# Nanobody mutations against a plasmid stabilization protein

The target is a plasmid stabilization protein from Bacteroidota.

Target sequence: MTDNYRIIFHPLAEIEYLDSVSWYEDNRTGLGIQFIREIEKKLNIIETNPYLYPIKKQMFREAVIDVFPYVIVYKIYKRKKSITIYSVFHTSRNPALKYRR

Starting nanobody, numbered sequentially along the chain: QVQLVESGGGLVQAGGSLRLSCAASGSNFSSRFMGWYRQAPGKQRELVAAILPSGRTFYADSVKGRFTLSRDNAKNTVYLQMNSLKPEDTAVYYCNVIGSSGYWGQGTQVTVSS

This is the structural model for those sequences.
Amino acid sequence: MTDNYRIIFHPLAEIEYLDSVSWYEDNRTGLGIQFIREIEKKLNIIETNPYLYPIKKQMFREAVIDVFPYVIVYKIYKRKKSITIYSVFHTSRNPALKYRR
Amino acid sequence: QVQLVESGGGLVQAGGSLRLSCAASGSNFSSRFMGWYRQAPGKQRELVAAILPSGRTFYADSVKGRFTLSRDNAKNTVYLQMNSLKPEDTAVYYCNVIGSSGYWGQGTQVTVSS
Repeated sequence: MTDNYRIIFHPLAEIEYLDSVSWYEDNRTGLGIQFIREIEKKLNIIETNPYLYPIKKQMFREAVIDVFPYVIVYKIYKRKKSITIYSVFHTSRNPALKYRR
Repeated sequence: QVQLVESGGGLVQAGGSLRLSCAASGSNFSSRFMGWYRQAPGKQRELVAAILPSGRTFYADSVKGRFTLSRDNAKNTVYLQMNSLKPEDTAVYYCNVIGSSGYWGQGTQVTVSS
């Protein structure tokens, strides 16, 4: 029996994610898929190793995307065995916006 | 949970065509961001095409112009039309919800002979 955490997107994080995919595709055909691939790669790491990335503020953890200027902001809910993605956050935005949900 | 069943794979000569289907059971199909992935032997699964609920499509460079992704929300089905197939397209093809954690169906085998 595995002790896997389930990833759940906050609705606003899902909107951020989909908007970013579209924005990259508008920039260059094929970049949307590349962005999705990098996000899913990081989500898989988070799912299998939820505590790997450091806490930055108020139990929020941040995972930096290697190729794109984004961080994934998430929180672990141990009792529920879930991980909520709070932001797919572009690093040029005001950092105070990361945790406003 | 949405149950997804892939079908339509087979053996085809290079230059040929196949149409893959992804039938979904469940109530929220029309609101889901769907993707087709493929996995060749010994390689990691890779996303090749994705479609938004709005119908907007996204393609990997390796398949752009050859593959066409569409959806029929009335039938809860996503289709991948594959034209001008090449031996390097040989893989098991899977559909899934983009961003979903962890659970994959059996897929459908596509084999392209030279």

Every structure and binding outcome here is a computational prediction, and none comes from an assay.

## The CDR3 loop

The first trial is G99->T in the binder's CDR3, where the glycine backbone hydrogen-bonds to the target's E40. The predicted verdict is improved binding. Threonine gives up that bond but packs against the target's F9, E14 and Y17, and the binder's S101 gains a hydrogen bond to the backbone of target I7. A compact side chain probably fills space that glycine left empty. The mutation enters the working design.

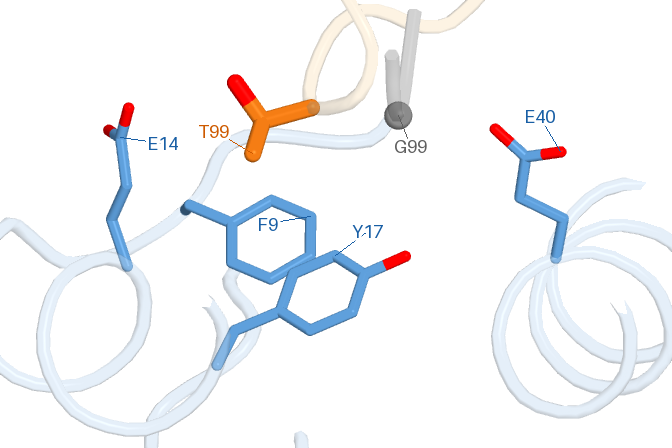
G99->T near target F9, E14, Y17 and E40, with the old side chain gray, the new one orange and target residues blue. Each close-up shows one of several predicted models, with close polar atoms joined by dashes; the discussion ignores those that don't recur across predictions.

Next comes S101->R, replacing a serine that touches target I7 and bonds to its backbone. The variant's predicted engagement with the target remains about steady. Arginine lies against the target's I7 and L43, hydrogen-bonds to N44 and forms a salt bridge with E47. These gains may simply offset the lost backbone bond, and serine stays.

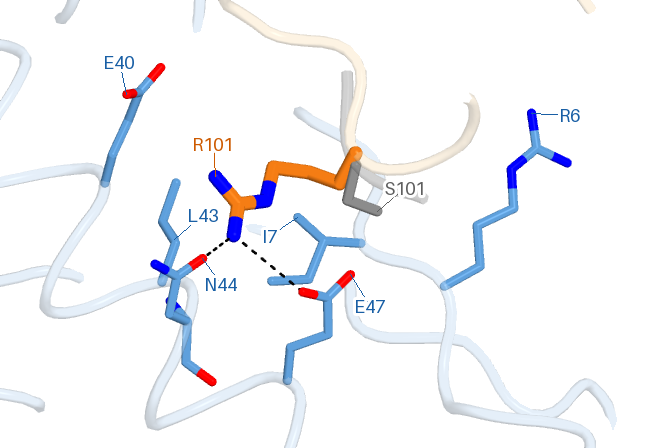
S101->R with target R6, I7, E40, L43, N44 and E47.

## CDR2 and CDR1 along the helices

The binder's R56, in CDR2, rests on the target's S22 and E25 and forms a salt bridge with D26. Changing it, R56->F, is computed to be strongly destabilizing for binding. The model cannot place this variant reliably, so there are no new contacts to read. Presumably an uncharged ring is a poor partner for this acidic patch.

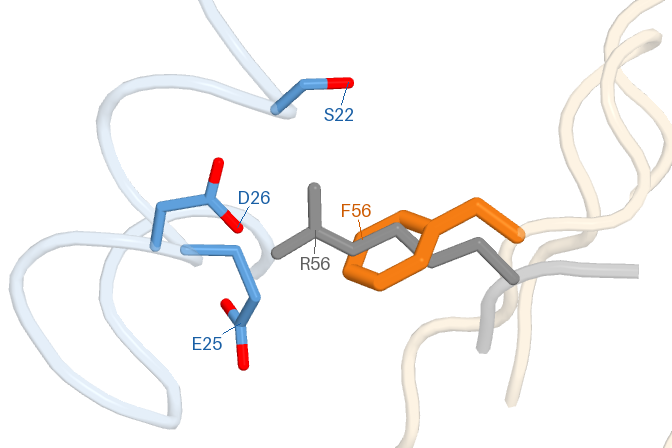
R56->F beside target S22, E25 and D26.

F33->V shrinks a CDR1 side chain that covers the target's L18, V21 and I36. The variant shows a predicted loss of affinity. Valine reaches only L18, while the binder's L52 loses that same residue and S101 loses its bond to target I7. This hydrophobic surface seems to need the reach of the larger ring.

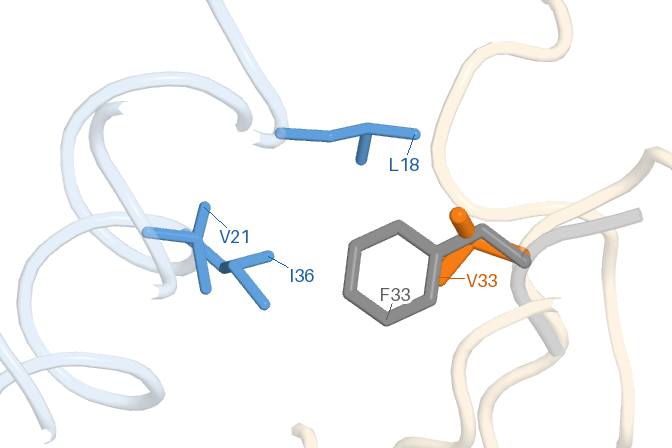
F33->V with target L18, V21 and I36.

## Position 100

S100->G removes a CDR3 side chain that has no consistent contact with the target. For this variant, predicted binding improves. Glycine only grazes the target's I7 and F9, but its neighbor S101 now packs against target R6 and pairs backbone to backbone with I7. The binder's P53 also meets target L18. Glycine's small size and flexibility may let the loop settle against the target's strand. It joins T99 in the working design.

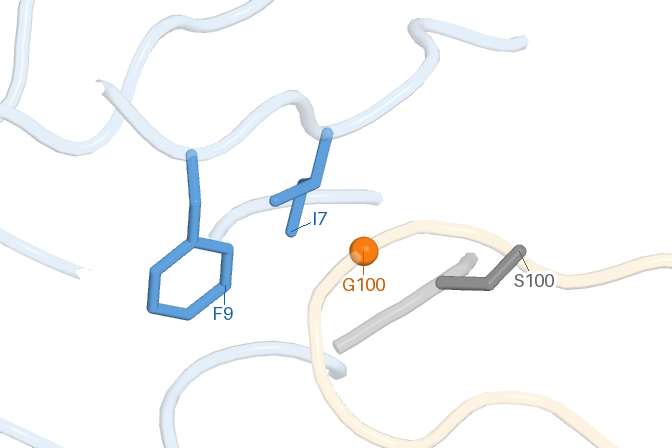
S100->G next to target I7 and F9.

## Position 58 in CDR2

F58->K puts a charge in place of a binder ring that spans the target's V21, S22, E25 and I33. The predicted verdict is reduced binding. The nanobody adopts a different pose, with lysine against target L18. Although the acidic E25 might seem a natural partner for lysine, the ring's broad packing probably matters more for holding the binder in position.

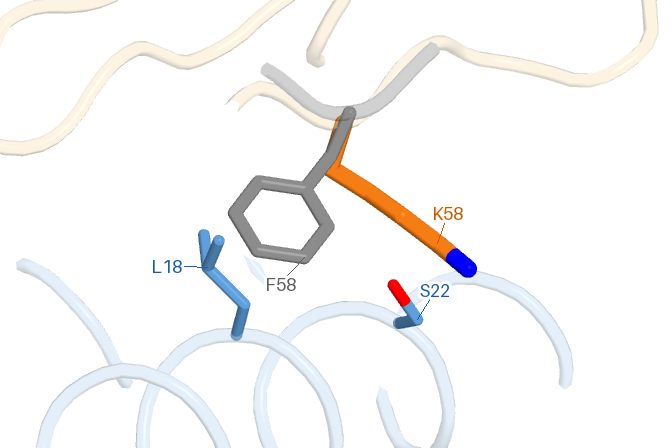
F58->K with target L18 and S22, the old binder laid onto the new pose.

## CDR3 beside the strand and helices

In the working design, the binder's S101 hydrogen-bonds to the target's R6, I7 and E47. With S101->F, engagement with the target is predicted to fade. The ring contacts the target's I7, E40, L43, N44 and E47, but the hydrogen bonds disappear, and the binder's F58 slips off target S22. Extra packing apparently cannot replace those polar links. Arginine, which broke even earlier, at least made polar contacts of its own.

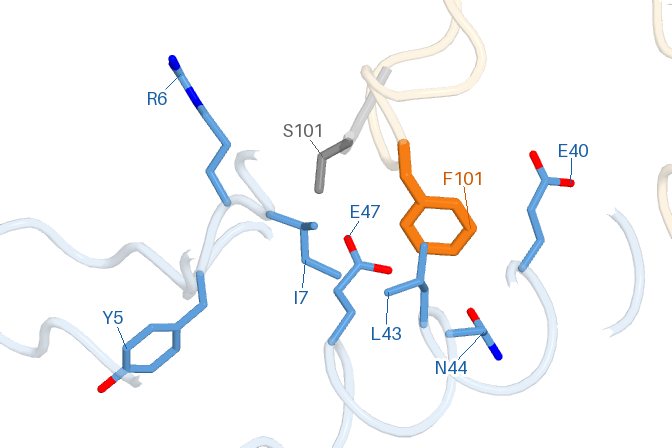
S101->F among target Y5, R6, I7, E40, L43, N44 and E47.

G100->Y adds a large ring where the binder only brushes target I7 and F9. The change is modelled as destabilizing for binding. Tyrosine packs against the target's I7 and L43 and hydrogen-bonds to N44 and E47, yet the binder's S101 loses its hold on R6 and I7. As with serine at position 100, a side chain here seems to hinder the loop's approach to the strand.

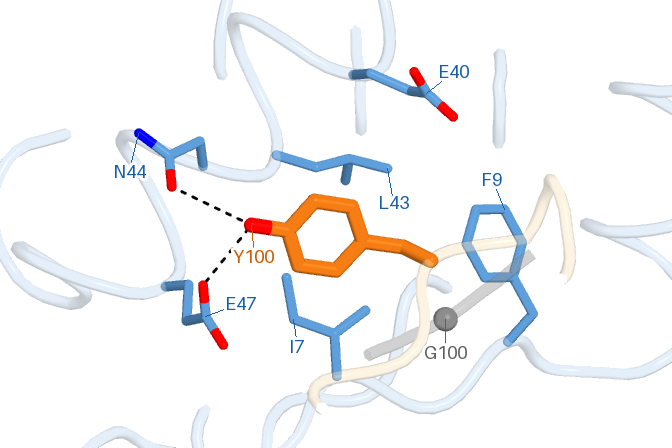
G100->Y with target I7, F9, E40, L43, N44 and E47.

The binder's I98 sits against the target's Y17 and I36. Mutating it, I98->Y, brings a large predicted loss of affinity. Tyrosine lies instead against the target's F9, E40 and L43 and bonds to N44. The binder's R56 gains a bond to the backbone of target S22, but its F33, L52 and E46 lose contacts with target V21, L18 and R37, respectively. Isoleucine likely fits its hydrophobic site in a way that keeps the wider interface seated.

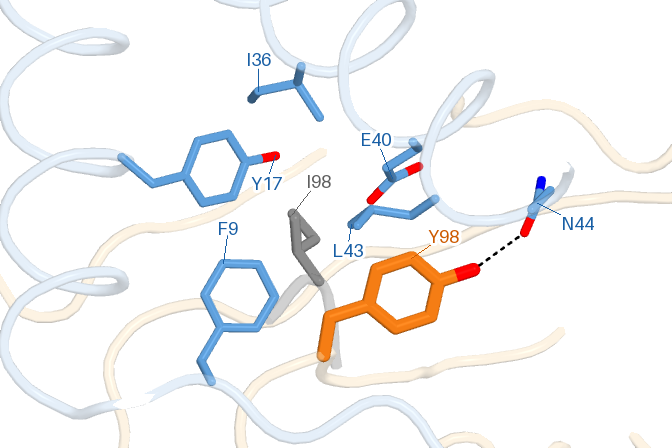
I98->Y with target F9, Y17, I36, E40, L43 and N44.

## CDR2 at the acidic patch

R56->T puts a short polar side chain where the binder's arginine touches target E25 and pairs with D26. For this variant, predicted binding deteriorates sharply. No trustworthy pose emerges. Threonine and phenylalanine differ greatly, but both lack arginine's charge and flexible reach, which suggests that those properties matter here.

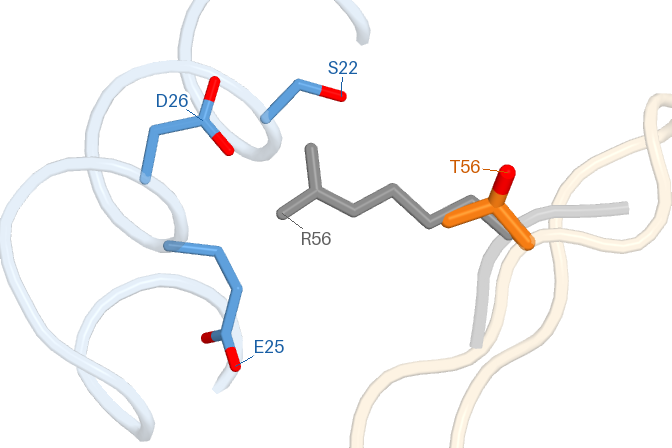
R56->T near target S22, E25 and D26, the variant laid onto the earlier design's pose.

## Across CDR3

G102->K and Y103->R arrive together. Beforehand, the glycine backbone bonds to the target's R6, and the tyrosine rests against that same residue. The predicted verdict on the pair is improved binding. K102 forms a salt bridge with target E40, and the binder's T99 gains a hydrogen bond to target E14. R103 sits near the like-charged R6, normally an unfavorable arrangement. The new polar contacts may outweigh it, though neither mutation can be credited alone. Both enter the working design.

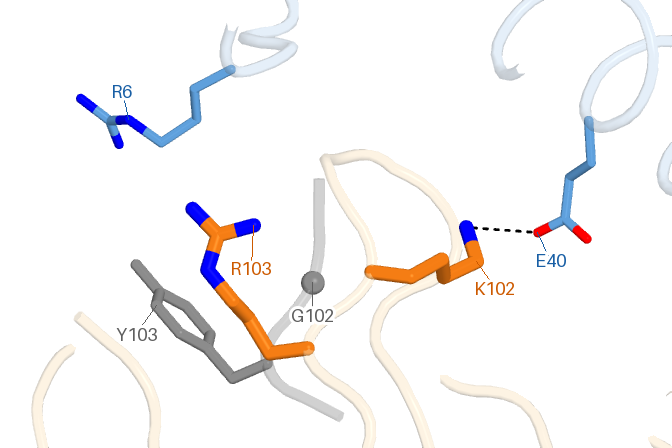
G102->K and Y103->R with target R6 and E40.

The next trial combines S101->L and K102->N. The serine touches target R6 and bonds to I7 and E47, while the lysine pairs with target E40. This variant's engagement with the target is expected to weaken. Leucine packs against the target's I7 and L43, and asparagine hydrogen-bonds to E47. The salt bridge, the serine's bonds and the link from binder T99 to target E14 all vanish, and any of these losses could contribute.

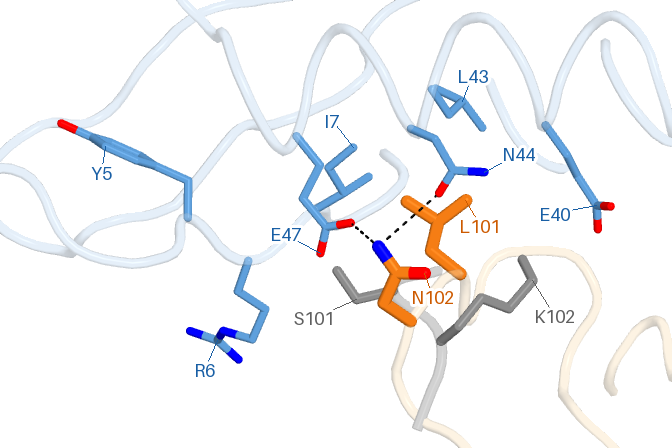
S101->L and K102->N among target Y5, R6, I7, E40, L43, N44 and E47.

T99->R with S101->Y replaces both the threonine lying against target F9, E14 and Y17 and the serine bonded to target I7 and E47. The combination is computed to be severely destabilizing for binding. Arginine keeps threonine's packing partners and forms a salt bridge with E14. Tyrosine retains only the contact with target R6, and the binder's P53 leaves target L18. Lost hydrogen bonds or added bulk could be responsible, but the two effects cannot be separated.

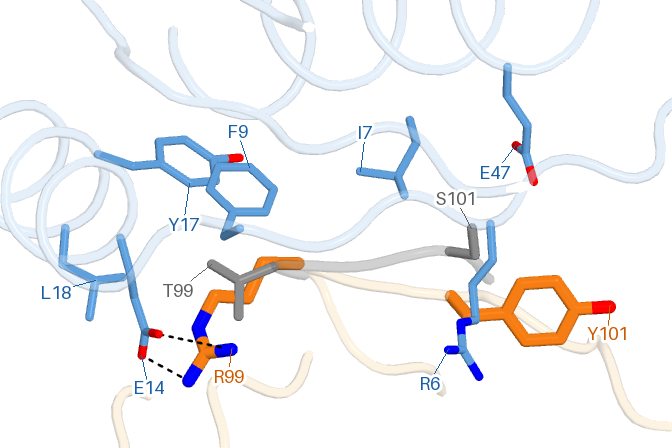
T99->R and S101->Y with target R6, I7, F9, E14, Y17, L18 and E47.

## CDR2 and CDR3 around the hydrophobic patch

A50->L enlarges a CDR2 residue that only lightly meets the target's I33 and I36. The variant shows a steep drop in predicted affinity. Leucine does pack against I36, but the binder's F33 loses target V21 and I36, and P53 loses target L18. The hydrophobic chemistry suits the site, so the likely problem is size, with leucine crowding out its neighbors.

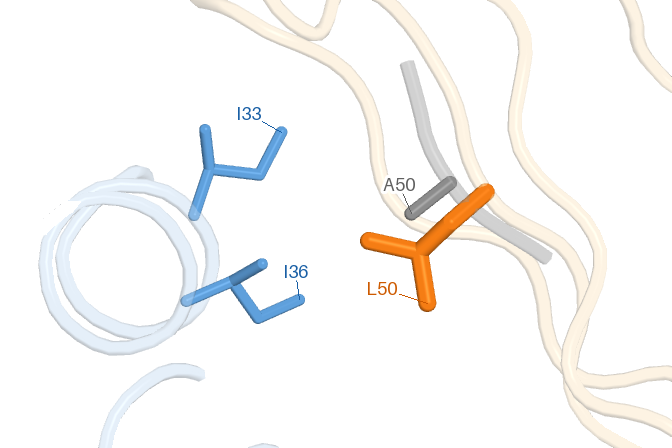
A50->L beside target I33 and I36.

R56->Y and S101->F change both loops at once. The arginine contacts the target's S22, E25 and D26, and the serine contacts its R6, I7 and E47. For this variant, modelled binding deteriorates greatly. Tyrosine touches only E25, with no salt bridge to D26, and phenylalanine again trades hydrogen bonds for packing, on target I7, L43, N44 and E47. The result echoes the single mutations at both positions, without showing each one's share.

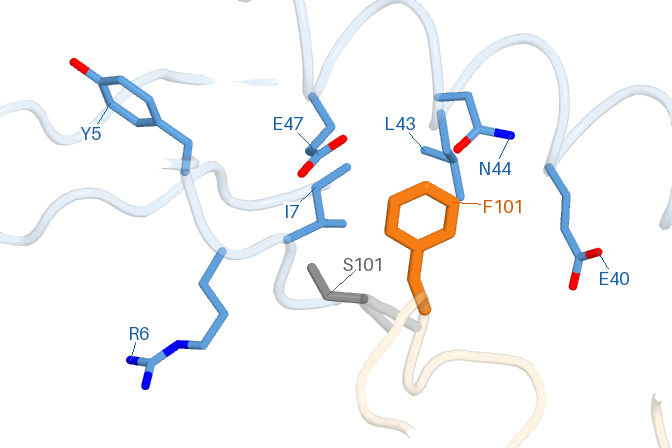
S101->F with target Y5, R6, I7, E40, L43, N44 and E47.

I98->K introduces a charge where the binder's isoleucine meets target Y17 and I36. The predicted verdict is reduced binding. Lysine keeps I36 and forms a salt bridge with target E40, while the binder's F33 picks up Y17. However, the same contacts with target V21, L18 and R37 disappear as with tyrosine. Both longer side chains reach toward E40 and seem to unsettle the surrounding interface.

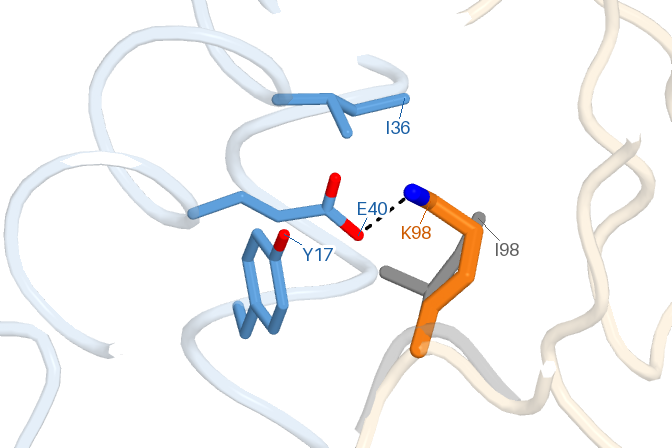
I98->K with target Y17, I36 and E40.

## What this target wants from a binder

The best design carries G99->T, S100->G, G102->K and Y103->R. Its predicted binding is far better than the starting nanobody's, and its interface is modelled with confidence.

Final sequence: QVQLVESGGGLVQAGGSLRLSCAASGSNFSSRFMGWYRQAPGKQRELVAAILPSGRTFYADSVKGRFTLSRDNAKNTVYLQMNSLKPEDTAVYYCNVITGSKRWGQGTQVTVSS

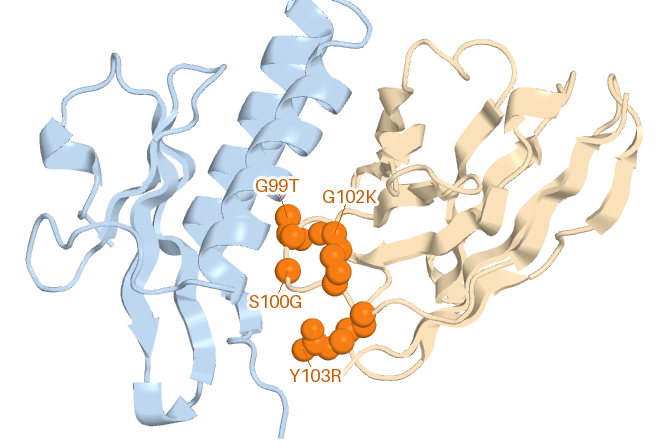
The final complex, with the target pale blue, the binder pale orange and side chains that differ from the start as orange spheres.

The predictions favor a closely fitted hydrophobic center. On the binder, that means aromatic rings at F33 and F58, a branched aliphatic side chain at I98 and a small one at A50. Together with the binder's L47, L52 and P53, these cover the target's Y17, L18, V21, I33 and I36.

Around that center, they favor matched charges, above all binder R56 against target D26. The binder's R32, E46 and K102 also pair with the target's E14, R37 and E40, respectively, and binder Y37 hydrogen-bonds to E40. Of these, R32, E46 and Y37 were never varied, and K102 and R103 were favored only as a pair.

In CDR3, the predictions favor a compact threonine at 99, glycine at 100 and a hydrogen-bonding serine at 101, which appear to bring the loop alongside the target's strand. They argue against removing the charge at 56, replacing the rings at 33 and 58, adding bulk at 50, 98 or 100, and putting a hydrophobic side chain at 101. A new contact is seldom worth having here if it displaces those its neighbors already make.